The target is a heavy-metal-associated domain-containing protein from Sphingobacteriaceae, or possibly one domain of it. The site spans several strands and adjoining loops, and the binder is a 124-residue nanobody.

Target sequence: MDVLIFKTSVATPGQASRLQPLLSALADIKQYTFDLEDCDRVLRIVSSRIEPQTINHILRIAGFSCEELK

Starting binder: DVQLVESGGGLVQPGGSLRLSCAASGFTASRYHLGWFRQAPGKEREFIGAIDWSRGRTYYAVSEKGRFTISRDNSKNTLYLQMNSLRPEDTAVYYCAAKLKGLDTRTASYYEYWGQGTLVTVSS

Modelled complex:
């Protein structure tokens, strides 16, 4: 089980809610949370095998920036 | 592994000042918040504040009245808590803790790593 941490441009709960269907469709995601008060507007993902690039693509298609914090 | 070691606790008179230190190692800076908590006898562990380790932004408890300041020294990997205008009710064991970003910074149960604590006693 891996924890992936991303800096994003997601700023509001409404924006985060629009991503829910996309993230929920990924069976390898065990859970995810947005911390929108964090200055990096963090997306935290607990997963078994998701490549960070998959998350990057999903957010970018939805119109948001996304950078993994390693 | 992340390791946290607090120091600087002791006895101080009301109205005095004290600076606590937390030596931190073994973690990737961009992924963590580090924070200070305290626990007075018979009370639950109380969030004081935290810092984004890589970015330097600080977060304080809503109840914090500006007497405590959190800072860090990047060159020494050390977290600080400057405490001013100390009162007897500040008597507690003070803890340094670390958590991955992405969960609520004020919630103690999300902090995975904890130091041993350093006792601060404020008494005349």
């Amino acid at each position: 089980m891996d924890v992936l941490i991303f800096k994003t441009s997601v700023a509001t709960p409404g924006q985060a809610s629009r991503l829910q269907p996309l993230l929920s469709a990924l069976a390898d995601i065990k859970q995810y949370t947005f911390d929108l008060e964090d200055c990096d507007r963090v997306l935290r993902i607990v997963s078994s095998r998701i490549e960070p690039q998959t998350i990057n693509h999903i957010l970018r298609i939805a119109g948001f920036s996304c950078e993994e914090l390693k | 592994d992340v390791q946290l070691v607090e120091s600087g606790g002791g006895l101080v008179q009301p109205g005095g000042s004290l600076r606590l230190s937390c030596a931190a190692s073994g973690f990737t800076a961009s992924r963590y918040h580090l924070g200070w908590f305290r626990q007075a006898p018979g009370k639950e562990r109380e969030f004081i504040g935290a810092i984004d380790w890589s970015r330097g932004r600080t977060y304080y408890a809503v109840s914090e009245k500006g007497r405590f300041t959190i800072s860090r020294d990047n060159s020494k990997n050390t977290l600080y808590l400057q405490m001013n205008s100390l009162r007897p009710e500040d008597t507690a064991v003070y803890y340094c803790a670390a958590k991955l970003k992405g969960l609520d910074t004020r919630t103690a149960s999300y902090y995975e790593y904890w130091g041993q604590g350093t006792l601060v006693t404020v008494s005349s």

The site includes target strand residues V3, I5, K7, T33, D35, V42 and R44, an acidic loop from E37 to D40, and L69 and K70 at the chain's end. Numbering is sequential along each chain, without an antibody scheme. All structures and outcomes here are computed predictions, so real binding may differ. Each round makes one substitution in the incumbent, the best binder so far.

## Round 1: position 59

Judged against the starting design, the variant with Y to L at position 59 has a predicted hold neither firmer nor looser. The CDR2 tyrosine only grazes target D38 and C39, and leucine makes no steady contact, so little seems to be lost. Tyrosine stays.

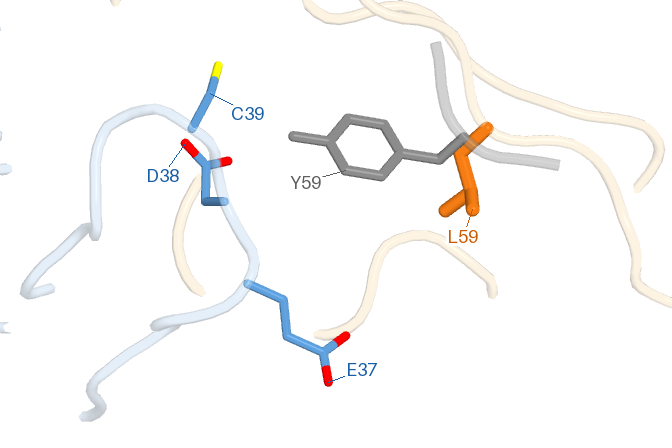
Y (gray) to L (orange) at position 59, with target E37, D38 and C39 in blue. The close-ups each come from a single predicted structure, whose polar contacts are dashed; the text follows the consensus of the predictions, so the two can differ.

## Round 2: position 55

Given R to I at position 55, the model expects diminished binding. This CDR2 arginine lies near the like-charged target K7, but rests against C39 and forms a salt bridge with D40. The variant cannot be placed reliably, perhaps because that bridge is gone.

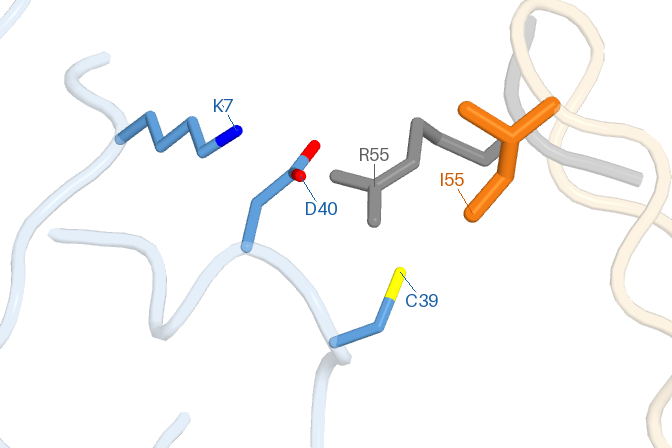
R to I at position 55, with target K7, C39 and D40.

## Round 3: position 101

Predicted affinity after K to V at position 101 is reduced. The CDR3 lysine pairs with target D40 and lies against V42. Valine has neither its charge nor its reach, and no dependable pose emerges.

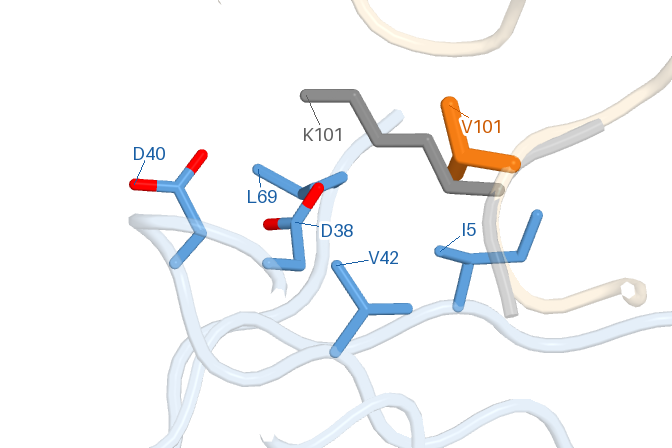
K to V at position 101, near target D38, D40 and V42.

## Round 4: position 102

If the binder is given G to Y at position 102, it is expected to bind worse. The backbone of this CDR3 glycine hydrogen-bonds to target T33. With tyrosine the docking is uncertain, possibly because the ring crowds the target's strands.

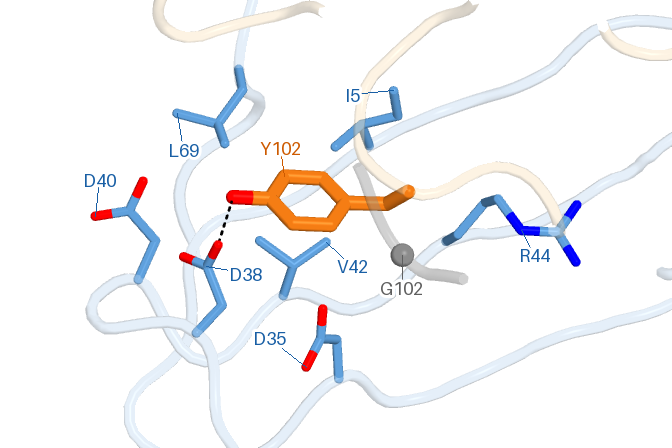
G to Y at position 102, near target D35, V42 and R44.

## Round 5: position 101

Once K to Y at position 101 is introduced, the nanobody is modelled as a weaker binder, with no settled pose. Tyrosine is large but neutral, which suggests that bulk cannot replace lysine's salt bridge to target D40.

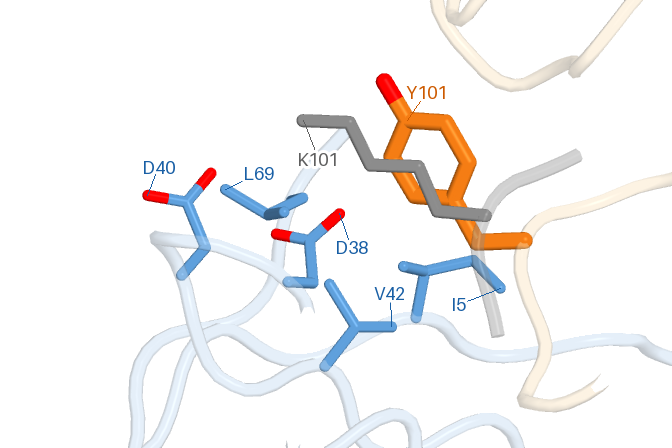
K to Y at position 101, with target D38, D40 and V42.

## Round 6: position 102

Against the incumbent, G to Q at position 102 loosens the predicted hold. Glutamine is flexible and polar, yet it too leaves the complex poorly defined. The backbone's approach to target T33 may leave little room for a side chain.

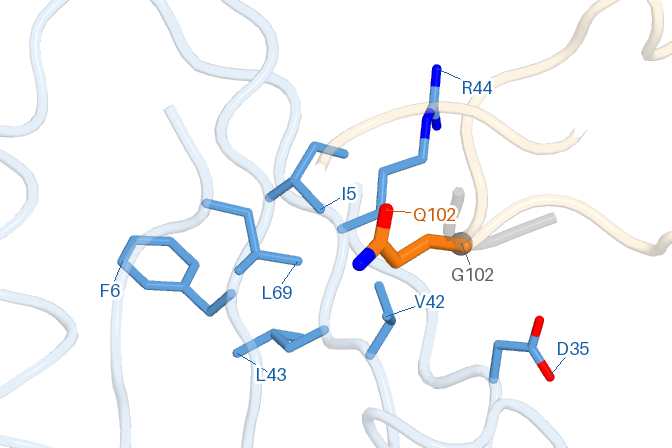
G to Q at position 102, laid onto the incumbent's pose beside target D35, V42 and R44.

## Round 7: position 102

With G to I at position 102, the model expects poorer binding and finds no reliable placement. Isoleucine branches next to the backbone and may restrict the shape that lets glycine bond to target T33.

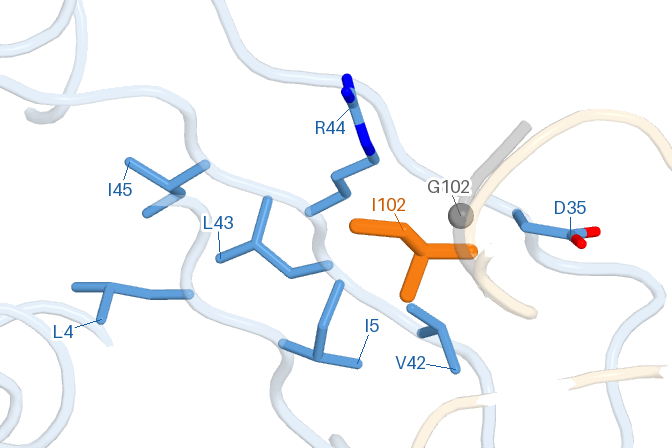
G to I at position 102, overlaid on the incumbent's pose with target I5, V42 and R44.

## Round 8: position 52

Computed affinity after D to N at position 52 is greatly improved. The CDR2 aspartate puts a negative charge beside target D38 and D40. Asparagine, similar in size but neutral, hydrogen-bonds to both and packs against C39. Replacing repulsion with hydrogen bonds probably explains the gain.

Binder Y59 also settles against target D38, while binder L100 shifts from target V3 to I5. This variant becomes the incumbent.

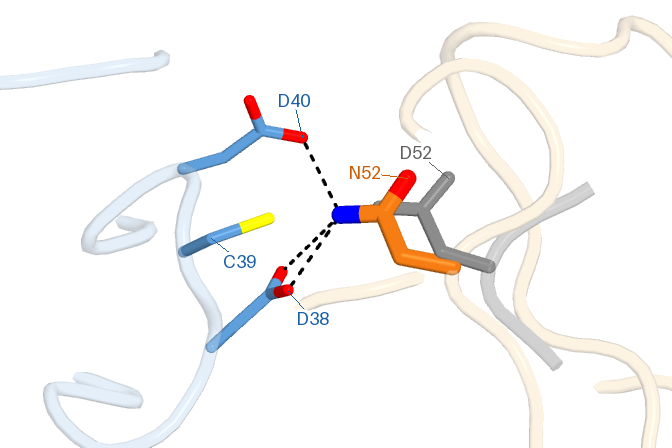
D to N at position 52, with target D38, C39 and D40.

## Round 9: position 101

Given K to N at position 101, the new incumbent is predicted to bind far worse, and its pose becomes uncertain. Asparagine is polar but short and uncharged. Like valine and tyrosine, it cannot form lysine's salt bridge with target D40, the likely common cause.

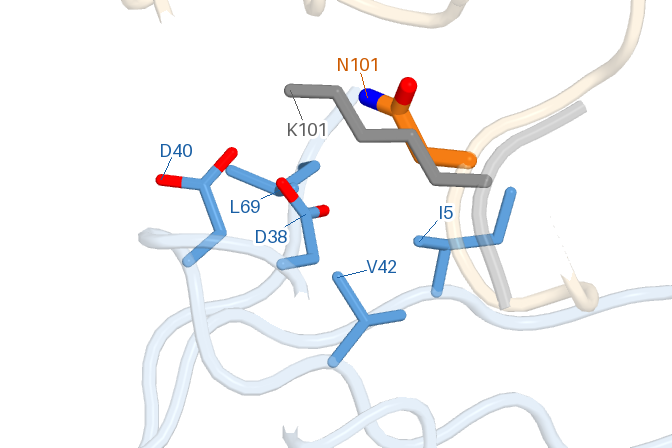
K to N at position 101, laid onto the incumbent's pose near target D40 and V42.

## Round 10: position 55

Introducing R to V at position 55 makes a weaker binder in the model. Valine still touches target C39 but loses the packing and salt bridge with D40, and binder N52 no longer packs against C39. As with isoleucine, a hydrophobic side chain seems a poor exchange for the charge pair.

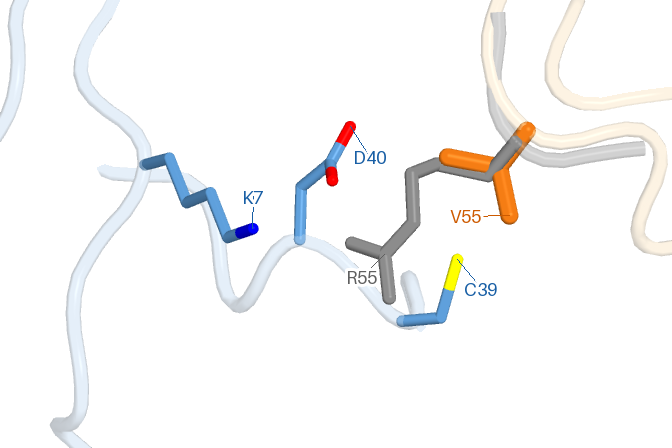
R to V at position 55, with target K7, C39 and D40.

## Round 11: position 28

Judged against the incumbent, T to A at position 28 gives a firmer predicted hold. Either residue at this CDR1 position only brushes target K70. Binder L100 returns from target I5 to V3, and binder R31 loses its packing against I5. These contacts do not explain the gain. Alanine is carried forward.

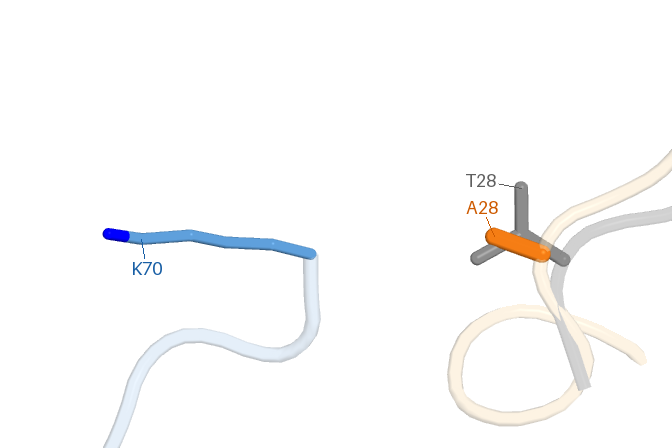
T to A at position 28, beside target K70.

## Round 12: position 102

Given G to A at position 102, the model expects greatly diminished binding. One added methyl group leaves the binder without a dependable pose. The hydrogen bond to target T33 may need glycine's small size, its backbone freedom, or both.

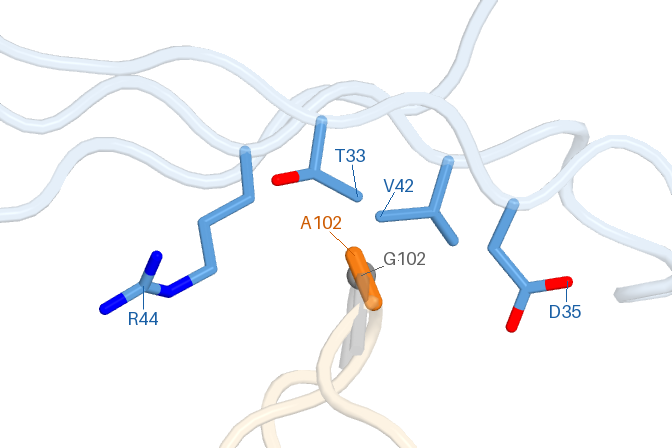
G to A at position 102, with target T33, D35, V42 and R44.

## Round 13: position 52

Predicted affinity falls after N to S at position 52. Serine loses the hydrogen bonds to target D38 and D40 and scarcely reaches C39, while binder H33 stops packing against D38. Neutrality alone seems insufficient: the amide's reach probably matters too.

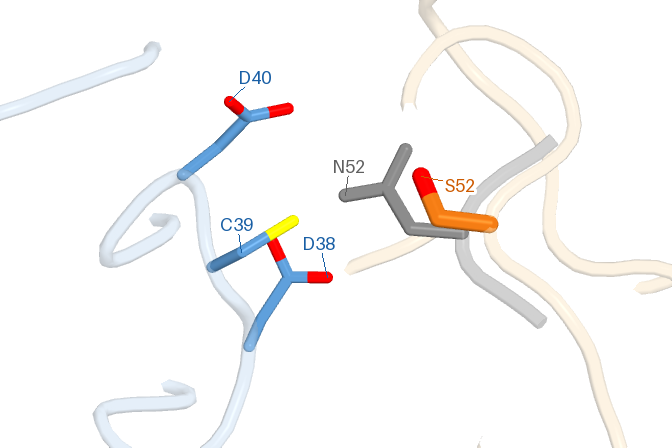
N to S at position 52, with target D38, C39 and D40.

## Round 14: position 30

If the binder is given S to M at position 30, it is expected to bind about as well as before. The CDR1 serine touches target L69 and hydrogen-bonds to the backbone of K70. Methionine packs against both without that bond, apparently an even trade. Serine stays.

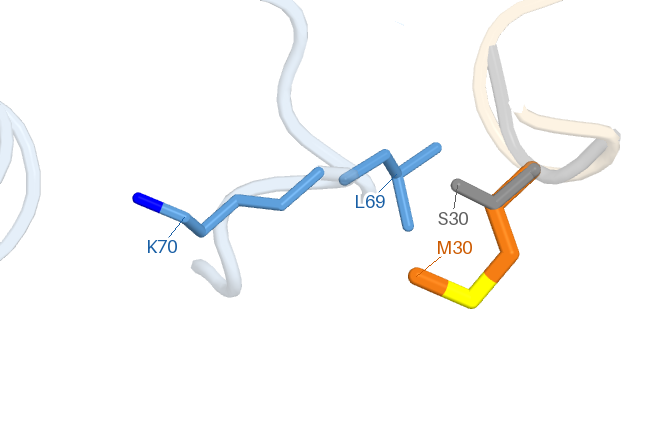
S to M at position 30, beside target L69 and K70.

## Round 15: position 105

Once T to R at position 105 is introduced, the nanobody is predicted to bind more tightly. The CDR3 threonine only skims target D35, whereas arginine forms salt bridges with D35, E37 and D38. These appear to outweigh the loss of the bridge between binder R106 and target E37. The substitution is kept.

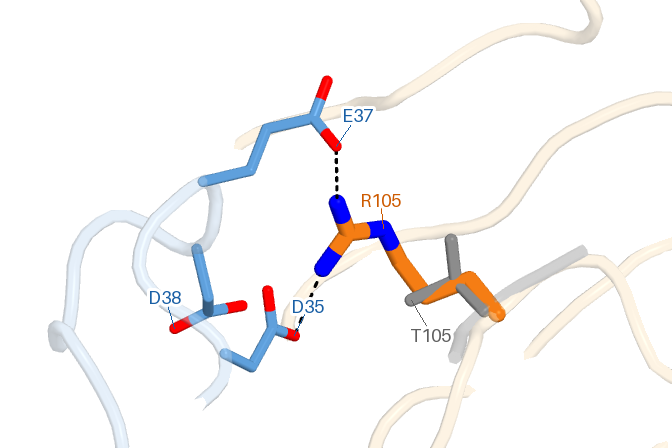
T to R at position 105, with target D35, E37 and D38.

## Round 16: position 103

Compared with the incumbent, the variant with L to F at position 103 has a looser modelled hold. Both side chains at this CDR3 position lie against target R44, so the contacts leave the difference unexplained.

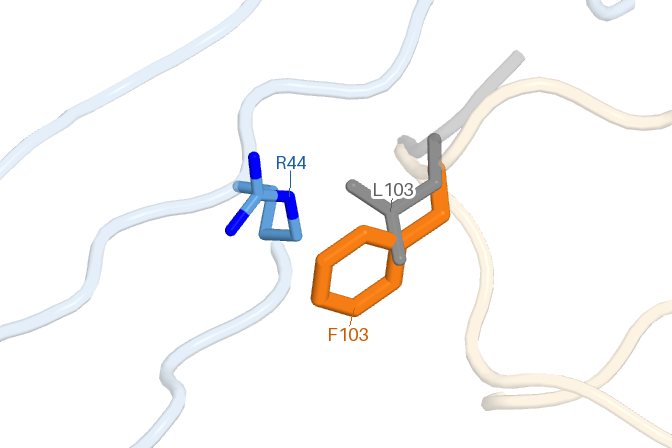
L to F at position 103, beside target R44.

## Round 17: position 103

With L to W at position 103, the model expects weaker binding. Tryptophan keeps the contact with target R44 and adds one with Q31, but touching more need not mean fitting better. Both aromatic rings may be too bulky or rigid here, and leucine stays.

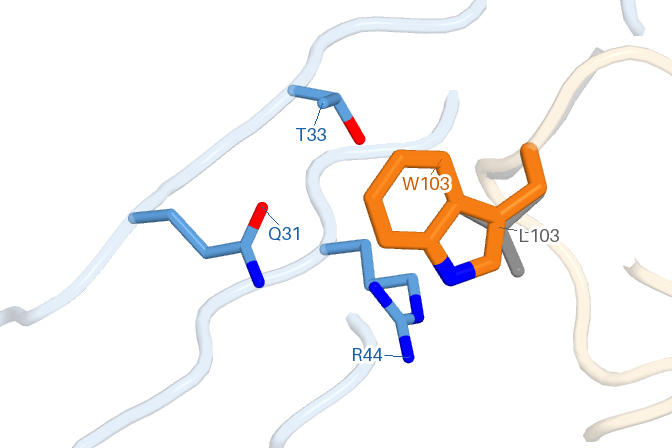
L to W at position 103, with target Q31, T33 and R44.

## The resulting design

The best design carries D to N at position 52, T to A at position 28 and T to R at position 105. It is predicted to bind far better than the start, with a confidently modelled interface.

Its sequence: DVQLVESGGGLVQPGGSLRLSCAASGFAASRYHLGWFRQAPGKEREFIGAINWSRGRTYYAVSEKGRFTISRDNSKNTLYLQMNSLRPEDTAVYYCAAKLKGLDRRTASYYEYWGQGTLVTVSS

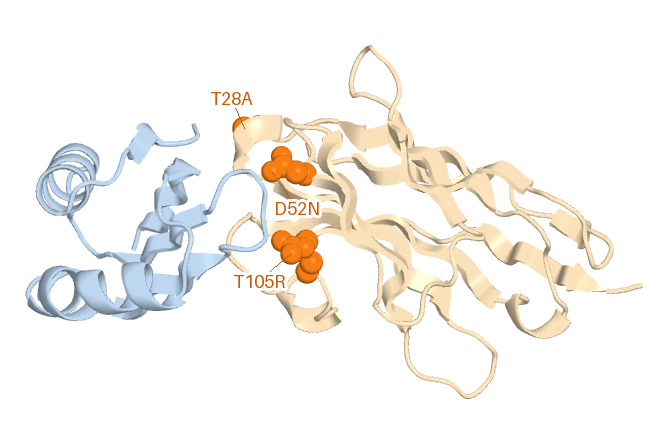
The whole complex, with the target pale blue, the binder pale orange and the side chains that differ from the start as orange spheres.

## What this target wants

The predictions favor positive charges and hydrogen-bond donors facing the target's acidic patch. Binder R55 and K101 pair with target D40, and binder R105 with target D35, E37 and D38. At binder position 52 they favor a neutral amide that reaches both D38 and D40. Binder H33 and Y59 add hydrogen bonds to D38.

Against the strands, they favor glycine at binder position 102, bonded to target T33, and leucine at 103, against target R44. In CDR1, alanine is preferred to threonine at 28, and 30 accepts serine or methionine. Binder R31 bonds to the backbone of target V3 and L69, though no round tests it.

The predictions argue against a negative charge or a shortened side chain at binder position 52, neutral replacements at 55 or 101, aromatic rings at 103, and even a methyl group at 102.